The binder, an antibody Fv, covers a surface of a YopX protein domain-containing protein that is made mostly of loops, with short stretches of strand and helix alongside. Aromatic and small hydrophobic side chains lie there next to a run of acidic ones.

The target sequence is: MKREIKFRAWDKVYECYLYDVQGAYDTLSGCVKYENGENAVYDEECFAGFLDNDQYVVEQFTGLTDANGRKIYEGDIVRTVRTILEILIR

The starting design is: VH: EVQLLESGGGLVRPGGSLRLSCAASEFTFSDYAMVWVRQAPGKGLEWVSAISRSGNYTYYADSVKSRFTISRDNSKNTLYLQMNSLRAEDTAVYYCARGRPGSINLFALWGRGTLVTVSS VL: QSVLTQPPSVSAAPGQKVAVSCSGSSSNIGGLRVSWYQQLPGTAPKLLIYDNNKRPSGIPDRFSGSKSGTSATLGITGLQTGDEADYYCGTGDRSKPGYVFGGGTRLTVL

Backbone model:
Amino acid sequence: MKREIKFRAWDKVYECYLYDVQGAYDTLSGCVKYENGENAVYDEECFAGFLDNDQYVVEQFTGLTDANGRKIYEGDIVRTVRTILEILIR
Amino acid sequence: EVQLLESGGGLVRPGGSLRLSCAASEFTFSDYAMVWVRQAPGKGLEWVSAISRSGNYTYYADSVKSRFTISRDNSKNTLYLQMNSLRAEDTAVYYCARGRPGSINLFALWGRGTLVTVSS
Amino acid sequence: QSVLTQPPSVSAAPGQKVAVSCSGSSSNIGGLRVSWYQQLPGTAPKLLIYDNNKRPSGIPDRFSGSKSGTSATLGITGLQTGDEADYYCGTGDRSKPGYVFGGGTRLTVL
């Protein structure tokens, strides 16, 4: 199976994830979702707007899922490693 | 009625300090990012600062960076602006404003403003 | 000087129409949605147009907005004396944190 190309963005202002931001377009209907599946509200008119804006931290889907079937994004890996290091250094 | 009400403005000498407050009512304050916008007498609108819904992220205009501190207390439904090292060019009416959930590109709700005058 | 450029003033007779321009760049108007604000004399600003061309509840349809490239335009038809106000465009800016306003346009109805 070819690798899925998916992105999410952490919105620093509203402190929530926006999913499928690679699908954002000028018309802004239906593609970008909150975690709960509701349509997200955002100001960017396309995907490039999320990449270049300090309001967002854009994370790529790794292609992996956890034991509960949740997609693992690159930020999930970084936070897990940092938490383990903090425990080990104590 | 959904409202924002600023207070704490007044006359202060250059180099002085003031703390502005903005009391929110009739909406879930912790769901919204908040901003301060100012307007010098006879001049246009200038964005000053923004704060995330929890207060963990703050943003400032270059003209006020390091001198002003935005904060919020969600348990009191109140937004603050601590203004230090005040200069004459900080003289303005200060408005608090609220966007909509998920957006800071529009300000649908504004307070009536509080005047800050910085003069010798 | 403001990041978003507006004419300092515009005028027209009652019943006529006027357009207020707002010129920016690719880091603001070119990639982000534009809002317009009306400020009547002695009052706080009021949201007039959002998402480039949408009106909040209570704003009459004689107010309209549009955007092309790095420019936005506020259109007002059927001008009334109560429309005399300052008008500001506003948007975010992807090149730096924050929000930017235009310098404002004073509308006179004569």

All structures and outcomes here come from a structure prediction model, not from measurement, and real binding may differ. Binder residues are marked VH or VL and numbered sequentially along each chain; other residues belong to the target. Each candidate is made from the running best, initially the starting design, and compared with it.

Is predicted binding up, down or flat after VH S103->K? Down. In CDR-H3, the serine hydrogen-bonds to D43 and, through its backbone, to Y14. With lysine, the model cannot place the binder reliably. A positive charge might seem to suit D43, but this spot probably needs a short side chain. The serine stays.

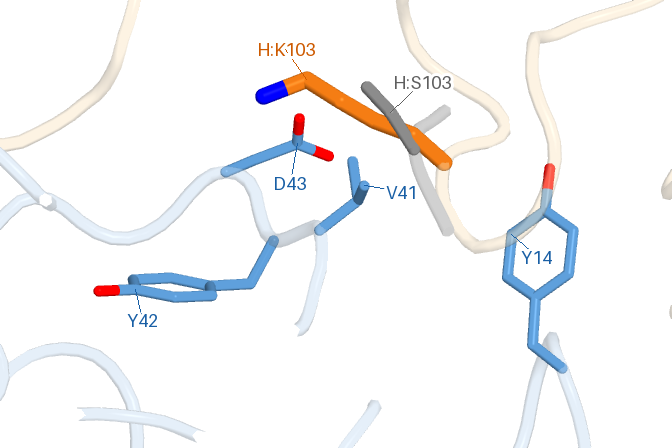
VH S103->K laid onto the earlier design's pose near target Y14, V41, Y42 and D43, with the old side chain gray, the new one orange and target residues blue. Dashes in these pictures mark polar contacts in a single prediction; the text goes by what most predictions agree on, which may be fewer bonds.

Does VH A33->L enhance binding in the model? No, it reduces predicted binding. This CDR-H1 alanine rests against Y14, and the leucine version has no dependable pose. Leucine offers more hydrophobic surface, but there may be no room for it beside the ring, and it is dropped.

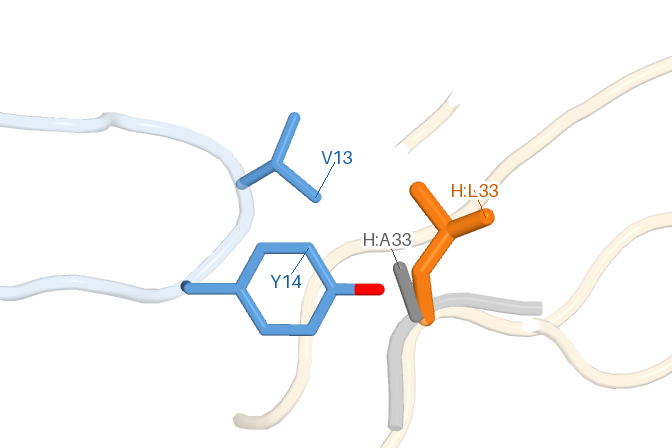
VH A33->L beside target V13 and Y14.

What would you expect from VH A33->K? Expect weaker binding, likely. Again the alanine's contact with Y14 gives way to an uncertain pose. Since a hydrophobic and a charged replacement both lose, size is the likeliest shared cause. Alanine remains.

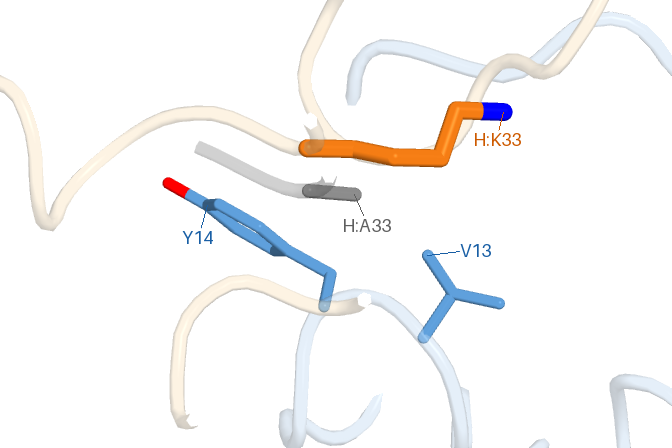
VH A33->K beside target V13 and Y14.

Up, down or flat: how does VH R53->W affect computed binding? Down. The CDR-H2 arginine pairs backbone to backbone with V13, lies against Y14 and hydrogen-bonds to that residue's backbone. The tryptophan candidate cannot be positioned with confidence and is set aside. A broad, rigid ring probably cannot follow the path of the flexible arginine.

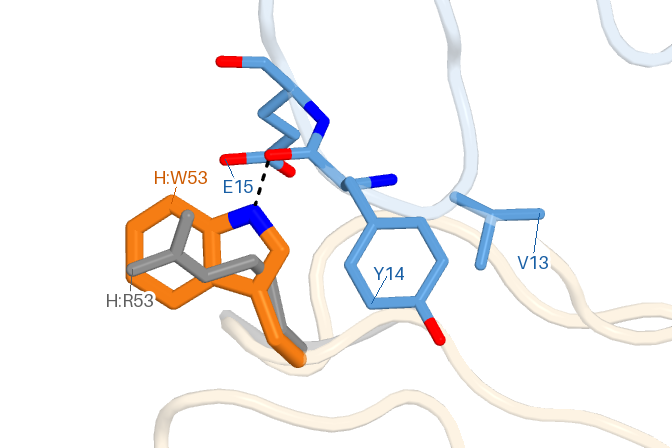
VH R53->W with target V13, Y14 and E15.

Where does predicted binding go after VH S54->G? It stays about flat. This CDR-H2 serine hydrogen-bonds to E15 through both side chain and backbone. Glycine keeps the backbone bond, and nearby VH N56 now packs against E15, so the hydroxyl appears dispensable. The running best is unchanged.

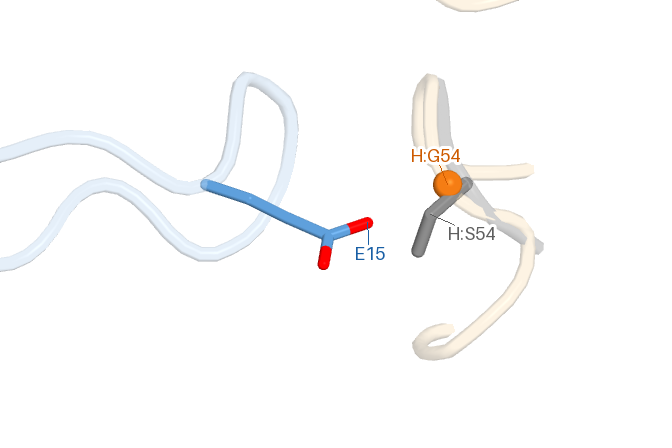
VH S54->G next to target E15.

Is VL R33->A predicted to enhance binding? No, to reduce it. In CDR-L1, the arginine lies against D43 and E45, and with alanine the model finds no convincing arrangement. Losing both reach and positive charge beside these acids is a plausible cause. The arginine is retained.

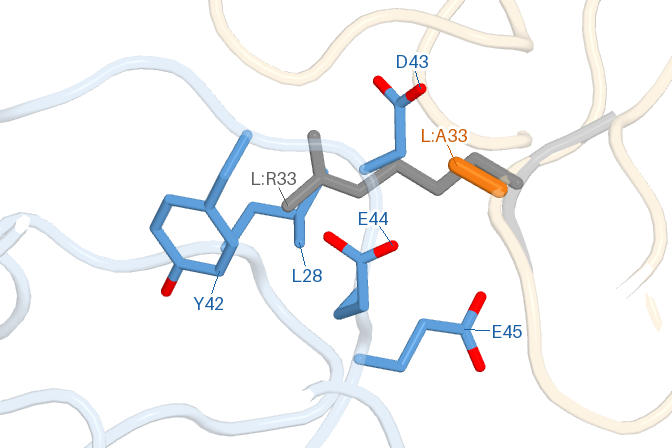
VL R33->A facing target Y42, D43, E44 and E45.

What should we expect if VH N56->K is applied? Expect roughly unchanged binding. The CDR-H2 asparagine hydrogen-bonds to E15, whereas lysine only grazes it. That bond seems to matter little, and an opposite charge nearby brings no evident benefit. The substitution is not adopted.

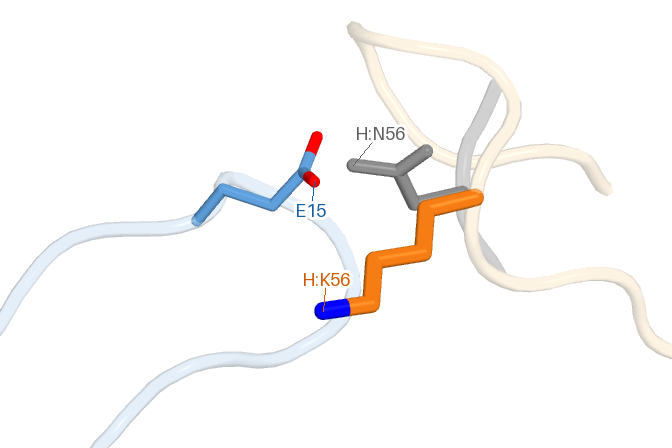
VH N56->K next to target E15.

Do VH Y57->W, VH N105->Y and VL R33->V together send modelled binding up, down or neither? Down. Beforehand, VH Y57 hydrogen-bonds to W10 and packs against K12 and E15, VH N105 touches D43 and bonds to it through its backbone, and VL R33 meets D43 and E45. Afterward, no pose is trustworthy. The alanine result makes losing the arginine a suspect, but blame cannot be divided. None of the three is kept.

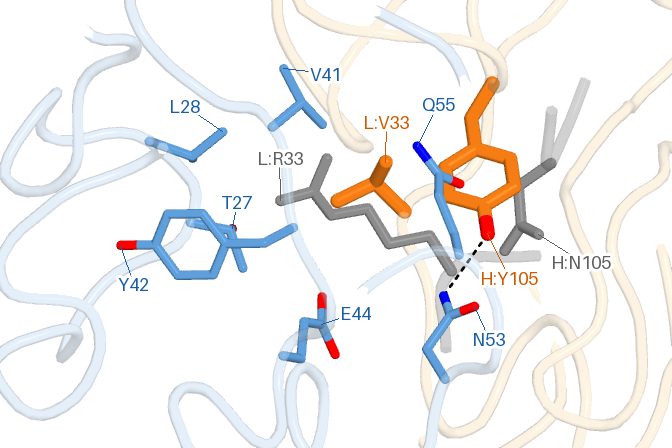
VL R33->V and VH N105->Y among target residues including T27, V41, Y42 and E44.

Is predicted binding up, down or flat after VL R94->H? Up, by a large margin. The CDR-L3 arginine packs only against G49. Histidine hydrogen-bonds to E44 and nestles against E44, G49, D52 and N53, while a contact with D43 passes from VL R33 to VL L32. A compact ring with polar nitrogens seems to fit this recess much better than a long chain. This becomes the running best.

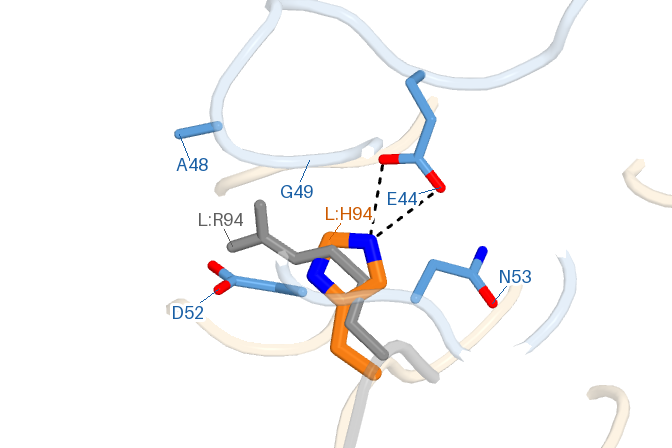
VL R94->H with target E44, G49, D52 and N53.

Does VL S95->P enhance computed binding? Yes, it does. The serine, next along CDR-L3, has no consistent contact with the target. With proline, the backbone here hydrogen-bonds to the backbone of D54, and VL P97 comes to rest on D54 and Q55. Proline restricts backbone rotation, which may hold the loop in a shape that meets the target. It is carried forward.

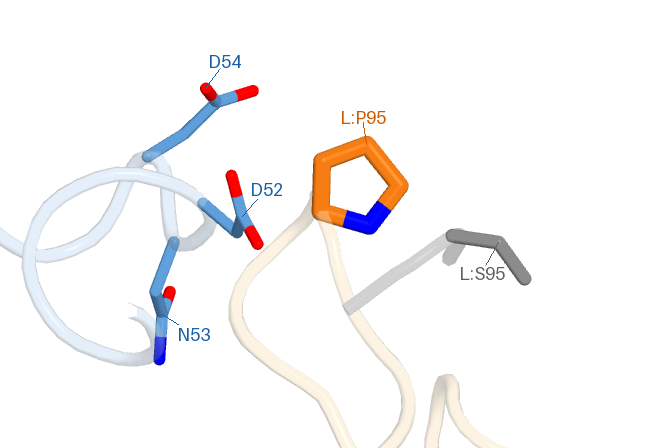
VL S95->P near target D52, N53 and D54.

What would you expect from combining VH S54->H, VL G31->S and VL L32->I? Expect stronger binding, probably. The histidine keeps the backbone bond to E15 and replaces the serine's side-chain bond with packing. VH S52 and VH R53 also settle against E15, and the VH G55 backbone bonds to it, although VH A33 and VH R53 lose hydrogen bonds to Y14.

In CDR-L1, the new serine preserves glycine's backbone pairing with E45, and isoleucine touches D43 but gives up leucine's contact with E44. The closer wrap around E15 may explain the gain, though no substitution is isolated. All three enter the running best.

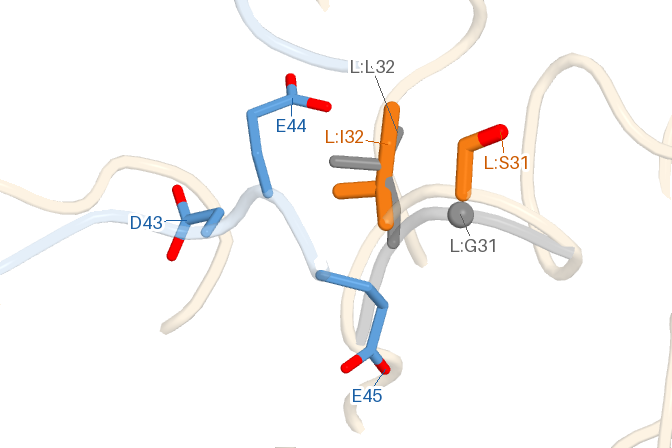
VL L32->I and VL G31->S beside target D43, E44 and E45.

Up, down or flat: what does VH Y59->Q do to predicted binding? Sharply down. The CDR-H2 tyrosine packs against V13, while glutamine makes no lasting contact. VH S52 and VH R53 slip off E15, and new contacts from VH A33, VH H54 and VH Y57 evidently do not compensate. The ring probably both covers V13 and steadies the loop, and it stays.

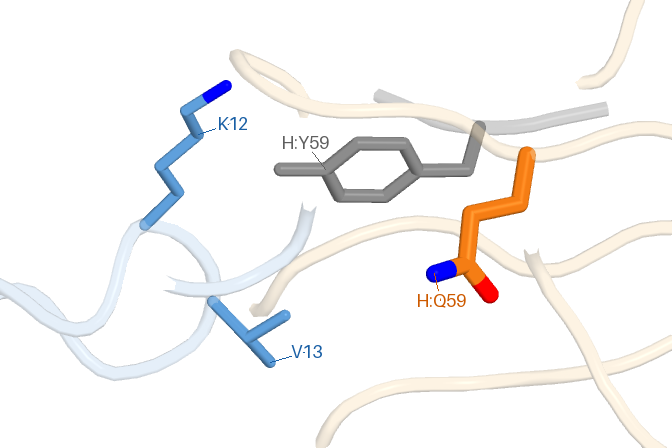
VH Y59->Q near target K12 and V13.

Where does modelled binding go after VH P101->R, VL R33->H and VL P95->S? Down. Proline and arginine alike only brush Y14, Y34 and V41 from CDR-H3. In the running best, VL R33 forms a salt bridge with E45 and a hydrogen bond to the Y42 backbone; histidine loses both, while still touching D43 and E45.

Restoring serine removes the backbone bond to D54 and the packing of VL P97 on D54 and Q55. That undoes an earlier gain and likely contributes, but the individual shares are unknown. The candidate is discarded.

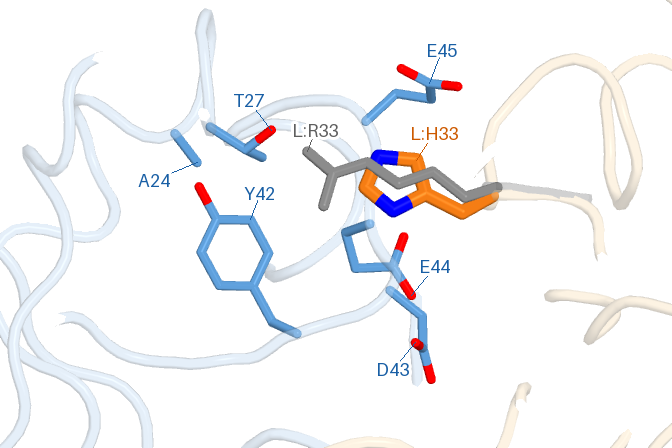
VL R33->H facing target Y42, D43, E44 and E45.

Does VL H94->Y enhance binding in the model? No, it greatly reduces predicted binding. Tyrosine still packs against G49, D52 and N53 and adds a hydrogen bond to the G49 backbone, but it loses histidine's bond and packing with E44. This suggests that engaging E44 matters more than simply filling the site with a ring. Histidine is kept.

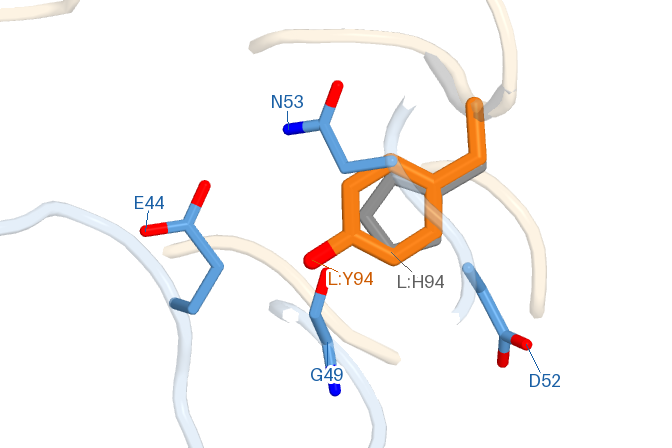
VL H94->Y with target E44, G49, D52 and N53.

What should we expect of VH G55->V? Expect weaker binding, likely. The glycine backbone hydrogen-bonds to E15; valine has no stable contact, and VH R53 loses its packing on E15 too. A branched residue may be unable to adopt the backbone shape glycine allows in this CDR-H2 turn. Glycine remains.

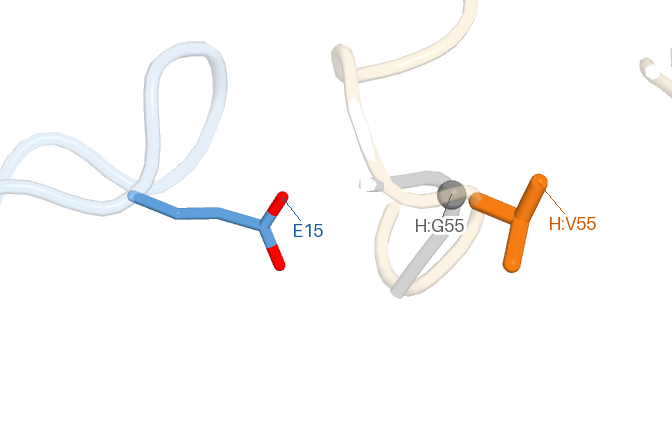
VH G55->V next to target E15.

Is computed binding up, down or flat with VH Y59->K? Far down. Lysine trades the packing on V13 for a salt bridge with D54, and the surrounding contacts shift just as they do with glutamine. Both results point to the missing ring, for which a new charge pair seems a poor exchange. The running best keeps its tyrosine.

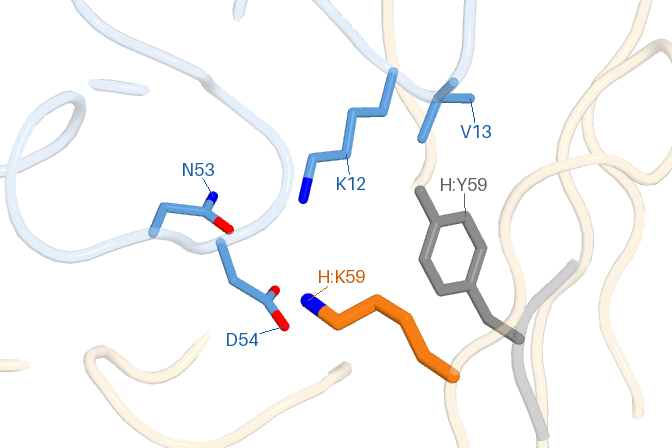
VH Y59->K among target K12, V13, N53 and D54.

Which way does predicted binding move after VH I104->K, VL N52->T and VL H94->F? Steeply down. In CDR-H3, lysine keeps isoleucine's packing on V13 and backbone bond to D43, and adds packing and a hydrogen bond with Q55. In CDR-L2, threonine loses asparagine's bond to E45. Phenylalanine touches G49, D52 and N53 but misses E44.

Elsewhere, VH N105 gains a bond to D43 and VH G55 loses its bond to E15. The tyrosine result at VL 94 makes the lost E44 contact a likely factor, though the other substitutions may contribute. None is adopted.

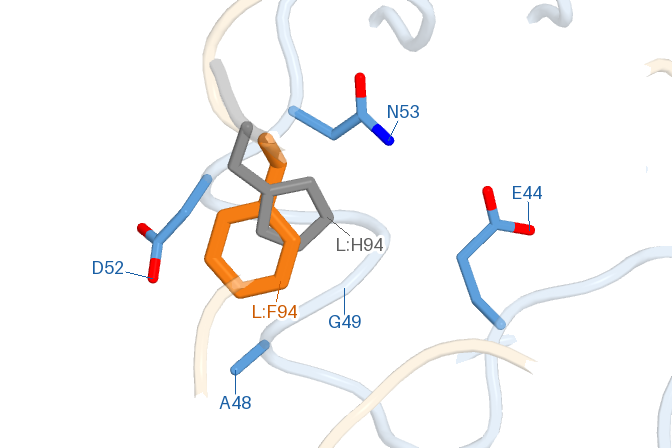
VL H94->F with target E44, G49, D52 and N53.

The best design overall carries VH S54->H, VL G31->S, VL L32->I, VL R94->H and VL S95->P. It is predicted to bind far better than the start, with moderate confidence in the modelled interface.

Its sequence is: VH: EVQLLESGGGLVRPGGSLRLSCAASEFTFSDYAMVWVRQAPGKGLEWVSAISRHGNYTYYADSVKSRFTISRDNSKNTLYLQMNSLRAEDTAVYYCARGRPGSINLFALWGRGTLVTVSS VL: QSVLTQPPSVSAAPGQKVAVSCSGSSSNIGSIRVSWYQQLPGTAPKLLIYDNNKRPSGIPDRFSGSKSGTSATLGITGLQTGDEADYYCGTGDHPKPGYVFGGGTRLTVL

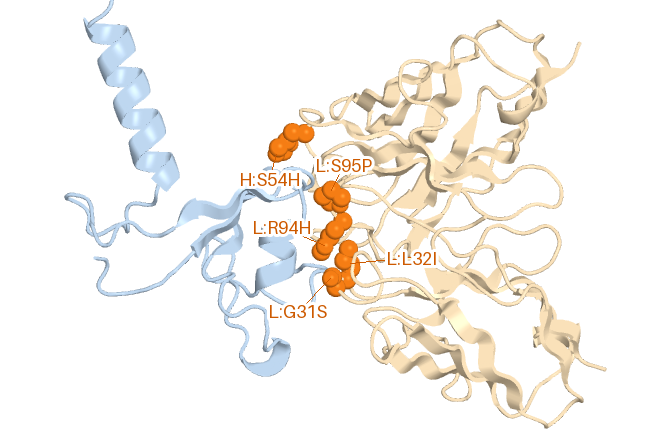
The whole final complex, with the target pale blue, the binder pale orange and side chains that differ from the start as orange spheres.

So what does this target want from a binder? Around V13, Y14 and E15, the predictions favor tyrosine at VH 59 to cover V13, arginine at VH 53, and small residues at VH 33 and VH 103. Glycine at VH 55 lets the backbone meet E15, while VH 54 and VH 56 are more tolerant.

Along D43, E44 and E45, they favor arginine at VL 33 and, most clearly, histidine at VL 94, which bonds to E44 while fitting against G49, D52 and N53. Proline at VL 95 brings CDR-L3 onto D54 and Q55.

They disfavor bulk beside Y14, a ring at VL 94 that misses E44, and giving up the VH 59 tyrosine. Nor does an acidic surface make added positive charge a safe choice: no candidate with a new lysine improves predicted binding.